Scientist: The target is an AraC family transcriptional regulator from Caballeronia insecticola, possibly a single domain of it: MASFTTFTQRPSINDMRLSIFALDGVFDTGLTALLDTFATANELAALQGFDAAPVEVNLVGVRRRVRTALGFSAMVEPLSAVRQPDWVVVPARHAN

The starting nanobody, numbered sequentially, is: EVQLVESGGGLVQPGGSLRLSCTTSTSIGSILNHGWYRQAPGKQRELVASISRRGRTNYADSMKGRFTISRDNARNTVFLEMNNLTTEDTAVYYCNAIERATAPNLDVYWGQGTQVTVSS

Co-folded model of the target and the binder:
């Protein structure tokens, strides 16, 4: 069932946009700790009813996939596909 | 996709009461949090009350004691009972719902709003 508002003046909640820019060779622990931290924070805030907008987290990269230091692949968004973030974090990666 | 439909707004005299309803298109048990917000002309949107899936409620300080948020899971509906209304309560009232999306993100859904006018 689809019922859509033809116009909306939704009240805005202050949004925080975070981009995690993952490069090939990114350390798995650093990447997953960031993802788990924000996933947990967003869920707990909602479950406790805090008046805080969830943090929007985008995993971005150069191509559609990033290969981690341990050899896993993760799907990422290209930079052009995400709106300008408030913060950018570049997790550490394997150096040459 | 969650759809939210507010109802119960209208014109009321000072000192009066209204009950707002927000009916969802999905089981309330899947939603992490519902909130009621309001926005008066020329003012910023403000939280009025919220209720989480666990039943924890929060109220803005100025509404404490006058407003009550509650939930009826069988009807997929969240209510806001507003008592002892004053002209300062005149605003468009919106409900929202927060649902888990692909981690770490959540989805936030908003209703279209219902007008509450407190006037002699």
């Amino acid at each position: 069932m689809a019922s859509f508002t033809t116009f909306t003046q939704r009240p805005s909640i202050n949004d925080m946009r975070l981009s995690i820019f993952a490069l090939d060779g990114v350390f798995d622990t650093g990447l997953t700790a960031l993802l788990d931290t924000f996933a947990t924070a967003n869920e707990l805030a909602a479950l406790q009813g805090f008046d805080a907008a969830p943090v929007e987290v985008n995993l971005v990269g150069v191509r559609r996939r990033v290969r981690t230091a341990l050899g896993f692949s993760a799907m990422v968004e290209p930079l052009s596909a995400v709106r300008q973030p408030d913060w950018v974090v570049v997790p550490a990666r394997h150096a040459n | 996709e969650v759809q939210l439909v507010e109802s119960g707004g209208g014109l009321v005299q000072p000192g009066g009461s209204l009950r707002l309803s927000c009916t969802t298109s999905t089981s309330i048990g899947s939603i992490l949090n519902h909130g009621w917000y309001r926005q008066a002309p020329g003012k910023q949107r403000e939280l009025v009350a919220s209720i989480s899936r666990r039943g924890r409620t929060n109220y803005a300080d100025s509404m404490k004691g006058r407003f009550t948020i509650s939930r009826d899971n069988a009807r997929n509906t969240v209510f806001l009972e507003m008592n002892n209304l004053t002209t300062e309560d005149t605003a468009v009232y919106y409900c929202n719902a927060i649902e888990r999306a692909t981690a770490p993100n959540l989805d936030v859904y908003w209703g279209q709003g219902t007008q509450v006018t407190v006037s002699s």

Colleague: The structures are models, and every effect on binding is predicted from them rather than measured.

Scientist: What is the predicted verdict on N33L/R54Y/P104V/D107E: tighter, looser or the same?

Colleague: Looser, with no reliable pose. In the parent sequence, N33 in CDR1 hydrogen-bonds to the backbone of target A46, and P104 in CDR3 rests against target L35, F38, A39 and V57. Binder R54 and D107 contribute little contact. Leucine's side chain cannot make asparagine's bond, which may matter, but four changes obscure the cause.

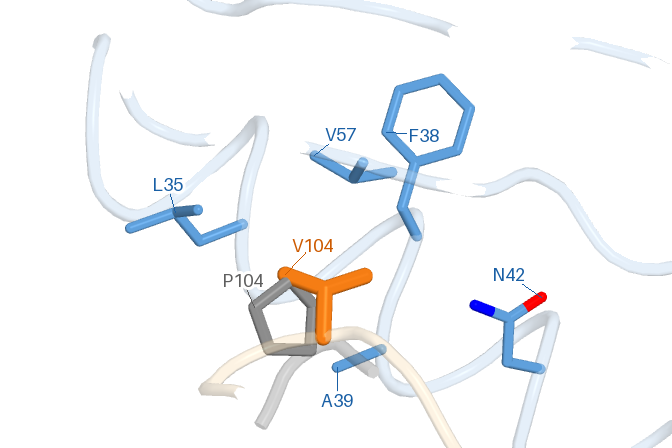
P104V beside target L35, F38, A39, N42 and V57, with the old side chain gray, the new one orange and target residues blue. These views use one predicted model apiece and draw its polar contacts as dashes; the text counts only contacts that most of the models share.

Scientist: Does L32Y/N96L/P104Y/N105L leave the modelled affinity intact?

Colleague: No, it drops sharply, and the pose is uncertain. Binder L32 normally lies against target A46 and L47, N105 bonds to the backbone of target V57, and N96 has no stable contact. The two tyrosines may crowd sites that suit smaller residues.

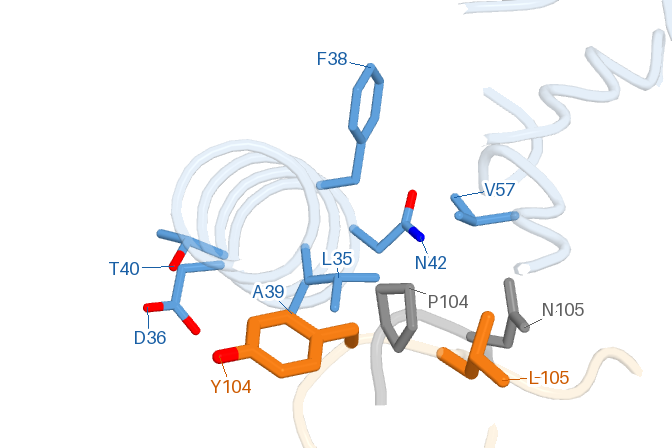
P104Y/N105L laid onto the earlier pose, near target L35, F38, A39 and V57.

Scientist: Will N33Q/R56H let the binder engage more strongly?

Colleague: No, less strongly, by prediction, and without a dependable pose. Glutamine keeps the amide but adds a carbon, perhaps overshooting target A46. Histidine also replaces the CDR2 arginine lying against target Q48, so either could be responsible.

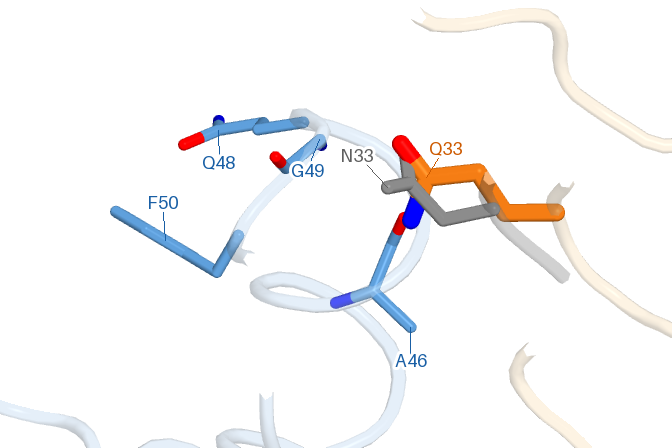
N33Q near target A46, Q48, G49 and F50.

Scientist: Is A103Y expected to bind less well than the parent sequence?

Colleague: No, better, and it becomes the parent sequence. The CDR3 alanine only grazes target A39, whereas tyrosine packs against it and hydrogen-bonds to target D36. That extra reach apparently outweighs binder P104 losing its contact with target F38 and its backbone bond to N42.

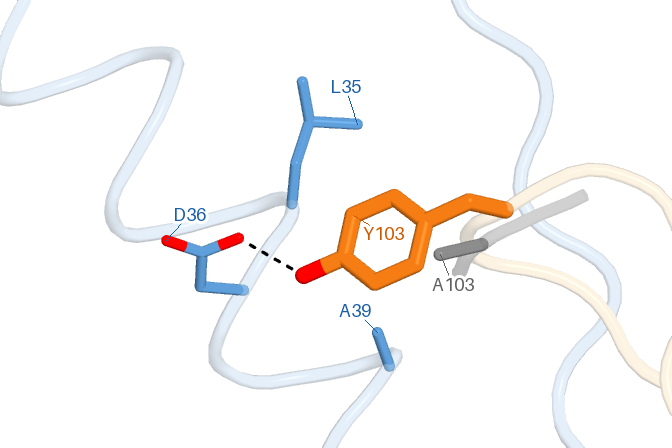
A103Y beside target L35, D36 and A39.

Scientist: How do the predictions tag R100A/Y103F/P104T/L106P: better, worse or tie?

Colleague: Much worse, with no trustworthy pose. These CDR3 mutations remove the charge that pairs with target E43, the hydroxyl available to D36, and the leucine covering target N42 and P54. Proline could also distort the loop.

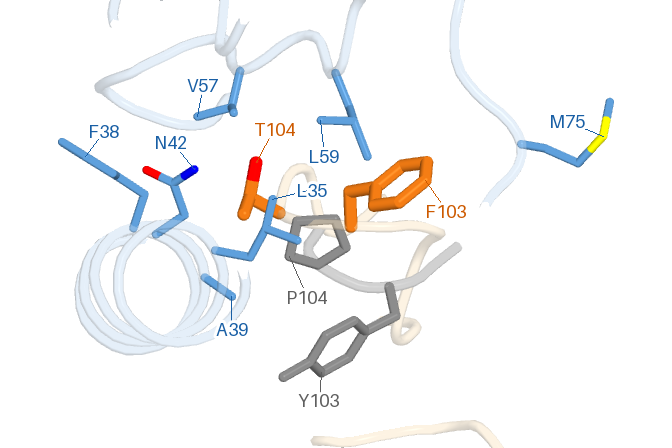
P104T/Y103F near target L35, F38, A39, N42 and V57.

Scientist: Is N33M/S52T/R56G/R100G a predicted improvement or a regression?

Colleague: A large regression, and no pose is convincing. In the parent sequence, N33 touches target A46, while S52 and R56 hydrogen-bond to target L47 and Q48. The glycines strip away R56's side chain and R100's salt bridge, plausibly weakening two anchors at once.

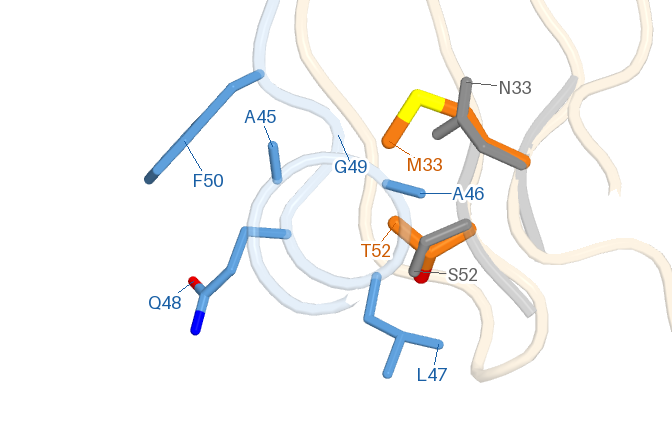
S52T/N33M laid onto the earlier pose, near target A46, L47, Q48 and G49.

Scientist: Tighter, looser or the same for L32F/S52I/P104T/N105T?

Colleague: Looser in the model, and docked differently. Binder F32 trades target A46 and L47 for E43, I52 loses serine's bond to the target backbone, and T105 only brushes target N42 and V57. Binder T104 gains target L35 and a backbone bond to N42, apparently too little to compensate.

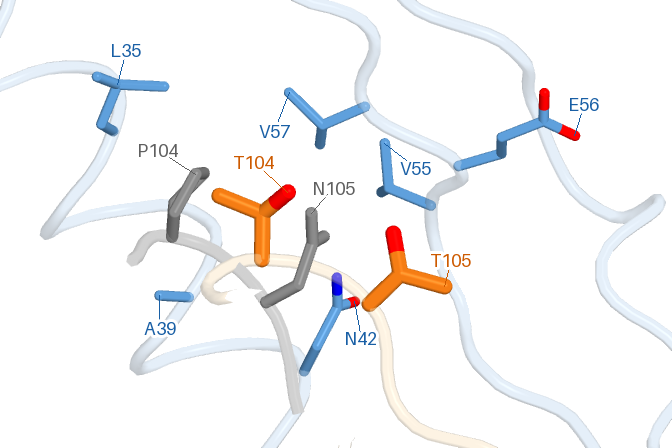
P104T/N105T beside target L35, A39, N42 and V57.

Scientist: Does predicted affinity survive P104S/N105Y?

Colleague: No, it falls steeply, leaving no credible pose. Serine offers less nonpolar surface to target A39 and V57 than proline does, and tyrosine replaces the small amide bonded to V57's backbone. Either might unseat CDR3.

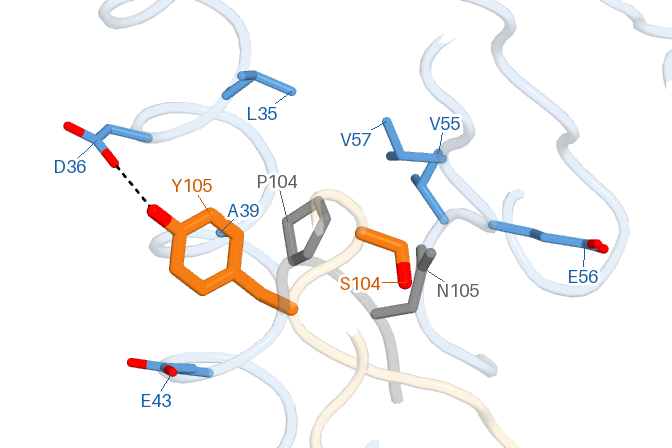
N105Y/P104S near target L35, A39, E56 and V57.

Scientist: Should L32R/Y103F make the binder engage more strongly?

Colleague: No, far less strongly, the model suggests, and in another pose. Binder R32 finds no lasting partner where leucine had target A46 and L47. Binder F103 contacts target L35 and A39 but lacks the hydroxyl for D36. Both losses may count.

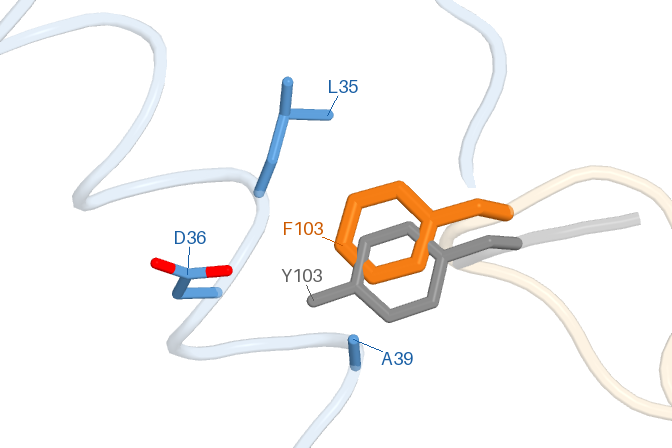
Y103F beside target L35, D36 and A39.

Scientist: Is N105E predicted to bind less well?

Colleague: Yes, much less well, with the pose unresolved. This single mutation points to binder N105 itself. Asparagine can donate a hydrogen bond to the backbone of target V57, in a strand. Glutamate's charged side chain cannot, and target E56 may repel it.

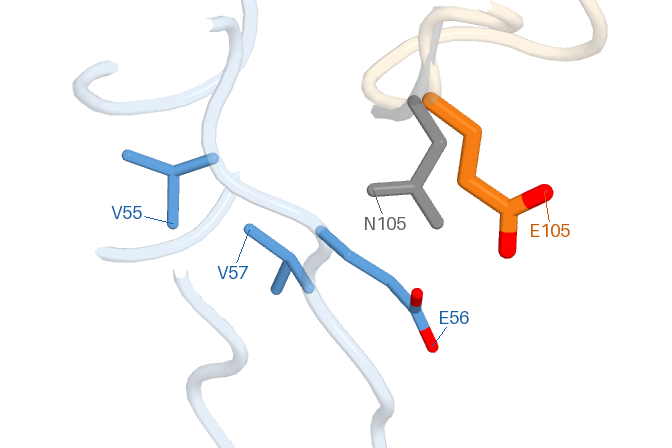
N105E laid onto the earlier pose, near target V55, E56 and V57.

Scientist: Better, worse or tie for L32I/S52E/I98V/L106E?

Colleague: Far worse, as computed, with no settled pose. Binder L32 and I98 both normally touch target A46, and both change shape. The glutamates put charge where the parent sequence meets target L47 and P54, probably a poor match for those nonpolar residues.

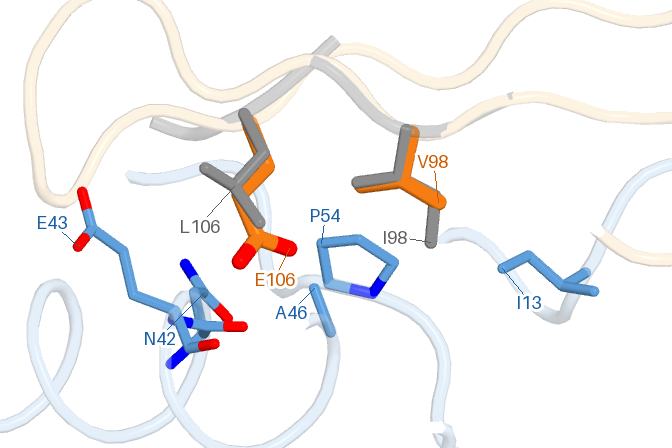
L106E/I98V laid onto the earlier pose, near target N42, E43, A46 and P54.

Scientist: Is N58K an improvement or a regression?

Colleague: A predicted regression. This CDR2 asparagine bonds to the backbone of target Q48 and G49, while lysine merely skims target L47 and Q48. The binder shifts, gaining contacts through Y37 and Y103 but losing those of L32 and its framework L47. The short amide seems to hold the alignment.

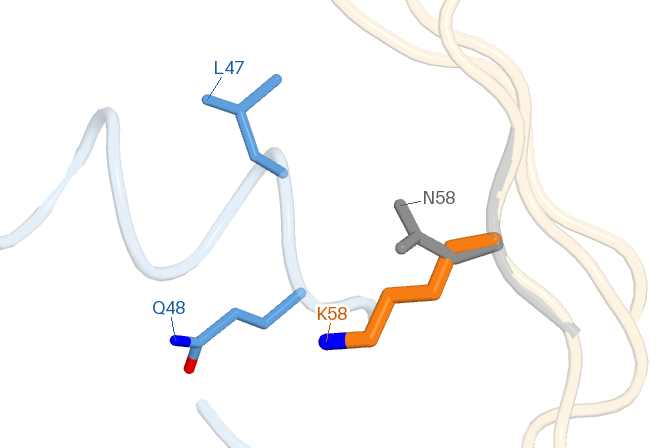
N58K beside target L47 and Q48, with the old binder laid onto the new pose.

Scientist: What is the verdict on I98K/P104V?

Colleague: Tighter, by prediction, so this mutant becomes the parent sequence. The pose shifts, and binder position 98 moves from target A46 to P54. Binder V104 keeps target A39 and V57 and adds L35, F38 and a backbone bond to N42. Compact, branched valine seems to suit this hydrophobic patch, though the credit cannot be separated from lysine's.

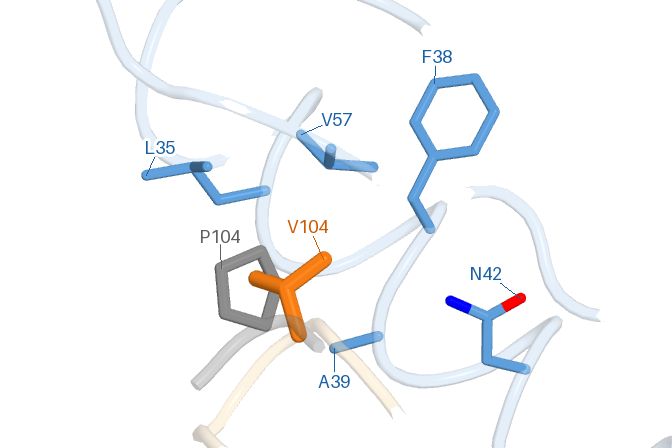
P104V beside target L35, F38, A39, N42 and V57.

Scientist: Does L106I leave affinity intact?

Colleague: Yes, predicted affinity is about the same, and the parent sequence stays. Isoleucine covers target N42 and P54 as leucine does, although the pose shifts and binder K98 leaves P54. Either hydrophobic shape appears acceptable.

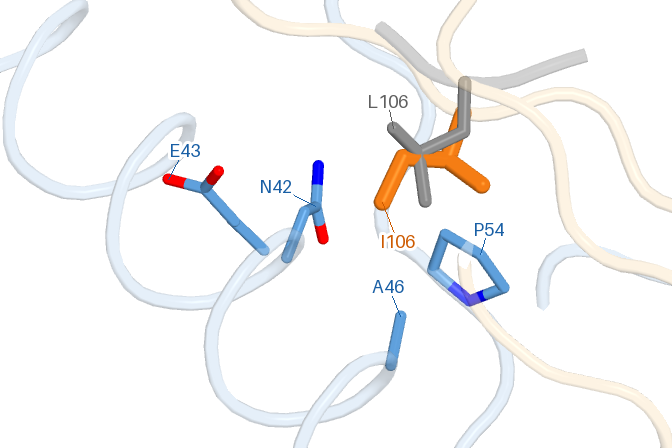
L106I beside target N42, E43, A46 and P54.

Scientist: Will I31F/R54Y/A101K/L106I strengthen engagement?

Colleague: Yes, in the model, and all four carry forward. In CDR2, Y54 packs against target L47, which arginine hardly reaches, and a ring suits that nonpolar side chain. Binder positions 31 and 101 still lack stable contacts, and I106 keeps leucine's partners. Binder K98 and N105 lose contact with target P54 and E56, respectively. Tyrosine is a plausible contributor, but is never tested alone.

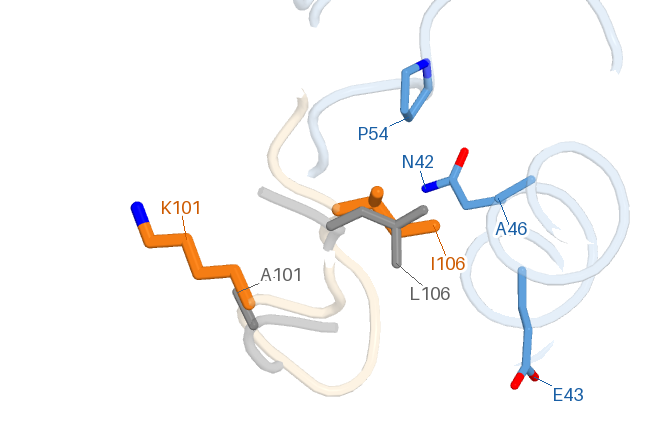
L106I/A101K near target N42, E43, A46 and P54.

Scientist: Does Y103R/V104W bind less well than the parent sequence?

Colleague: Yes, far less well, as predicted. Binder R103 gives up target D36 and A39 and just grazes M75. Binder W104 reaches target L59 and bonds to V57's backbone, but loses F38, A39 and N42. Its bulk may push the loop off the target's helix as the pose shifts.

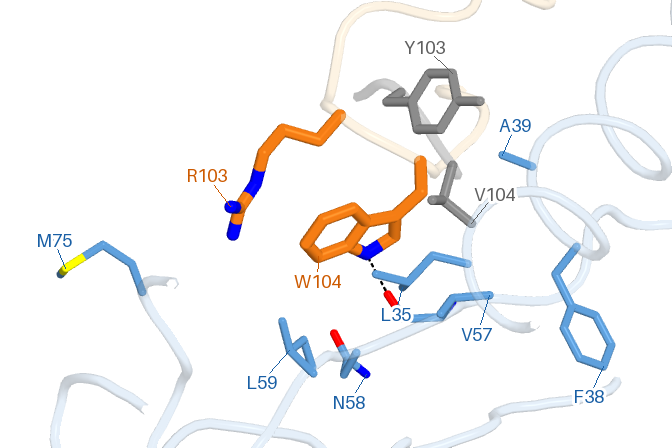
V104W/Y103R near target L35, F38, A39, V57, L59 and M75.

Scientist: Which tag fits S52N/R53K: better, worse or tie?

Colleague: Better, by prediction, making it the parent sequence. Binder S52 by now only packs against target L47, and asparagine restores a hydrogen bond to that backbone. This may offset K53 touching the same leucine less than arginine does, and binder L32 losing a contact with target E43.

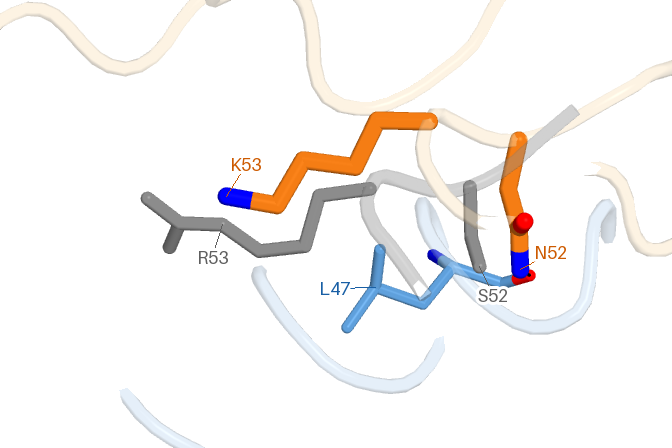
S52N/R53K beside target L47.

Scientist: Is L32Y an improvement or a regression?

Colleague: A large predicted regression. Tyrosine hydrogen-bonds to target E43 but abandons A46 and L47. The pose shifts, and although binder V104 gains target L35, N33 and N52 lose their bonds to the target backbone. One new bond apparently costs the fit of its neighbours.

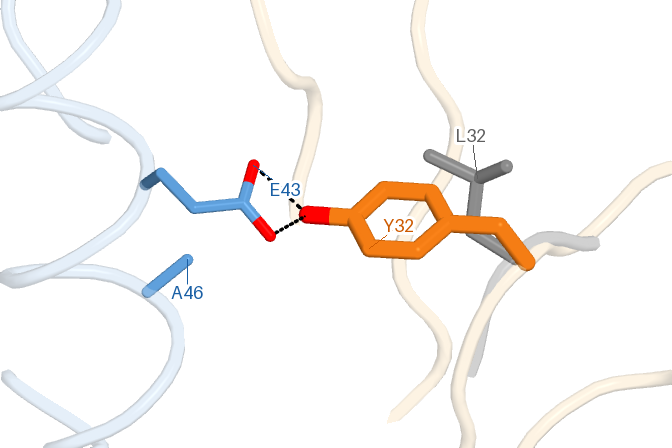
L32Y beside target E43 and A46, with the old binder laid onto the new pose.

Scientist: Which design comes out best overall?

Colleague: The one carrying I31F/S52N/R53K/R54Y/I98K/A101K/A103Y/P104V/L106I. It has a confidently modelled interface and is predicted to bind far better than the start: EVQLVESGGGLVQPGGSLRLSCTTSTSIGSFLNHGWYRQAPGKQRELVASINKYGRTNYADSMKGRFTISRDNARNTVFLEMNNLTTEDTAVYYCNAKERKTYVNIDVYWGQGTQVTVSS

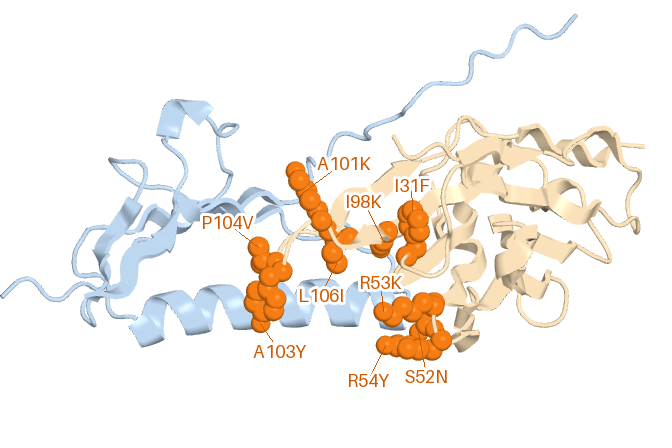
The final complex, with the target pale blue, the binder pale orange and side chains that differ from the start as orange spheres.

Scientist: So what does this target want from a binder?

Colleague: The predictions favor hydrophobic packing along the target's helix, framed by hydrogen bonds to its backbone. In CDR3, that means tyrosine at 103 for target D36 and A39, a compact nonpolar residue such as valine at 104 for F38, A39 and V57, and leucine or isoleucine at 106 for N42 and P54. Binder R100 supplies a positive charge for target E43, while K98 and V108 lie against target A46 and P54.

Binder L32 and Y54 cover target L47, and asparagines at 33, 52, 58 and 105 bond to the backbone of target A46, L47, G49 and V57, respectively.

The clearest things to avoid, each from a single mutation, are tyrosine at binder position 32, lysine at 58 and glutamate at 105. Large aromatics at 104, glutamate at 106, and replacing N33 or R100 also look unfavorable, though that evidence comes only from combined mutations.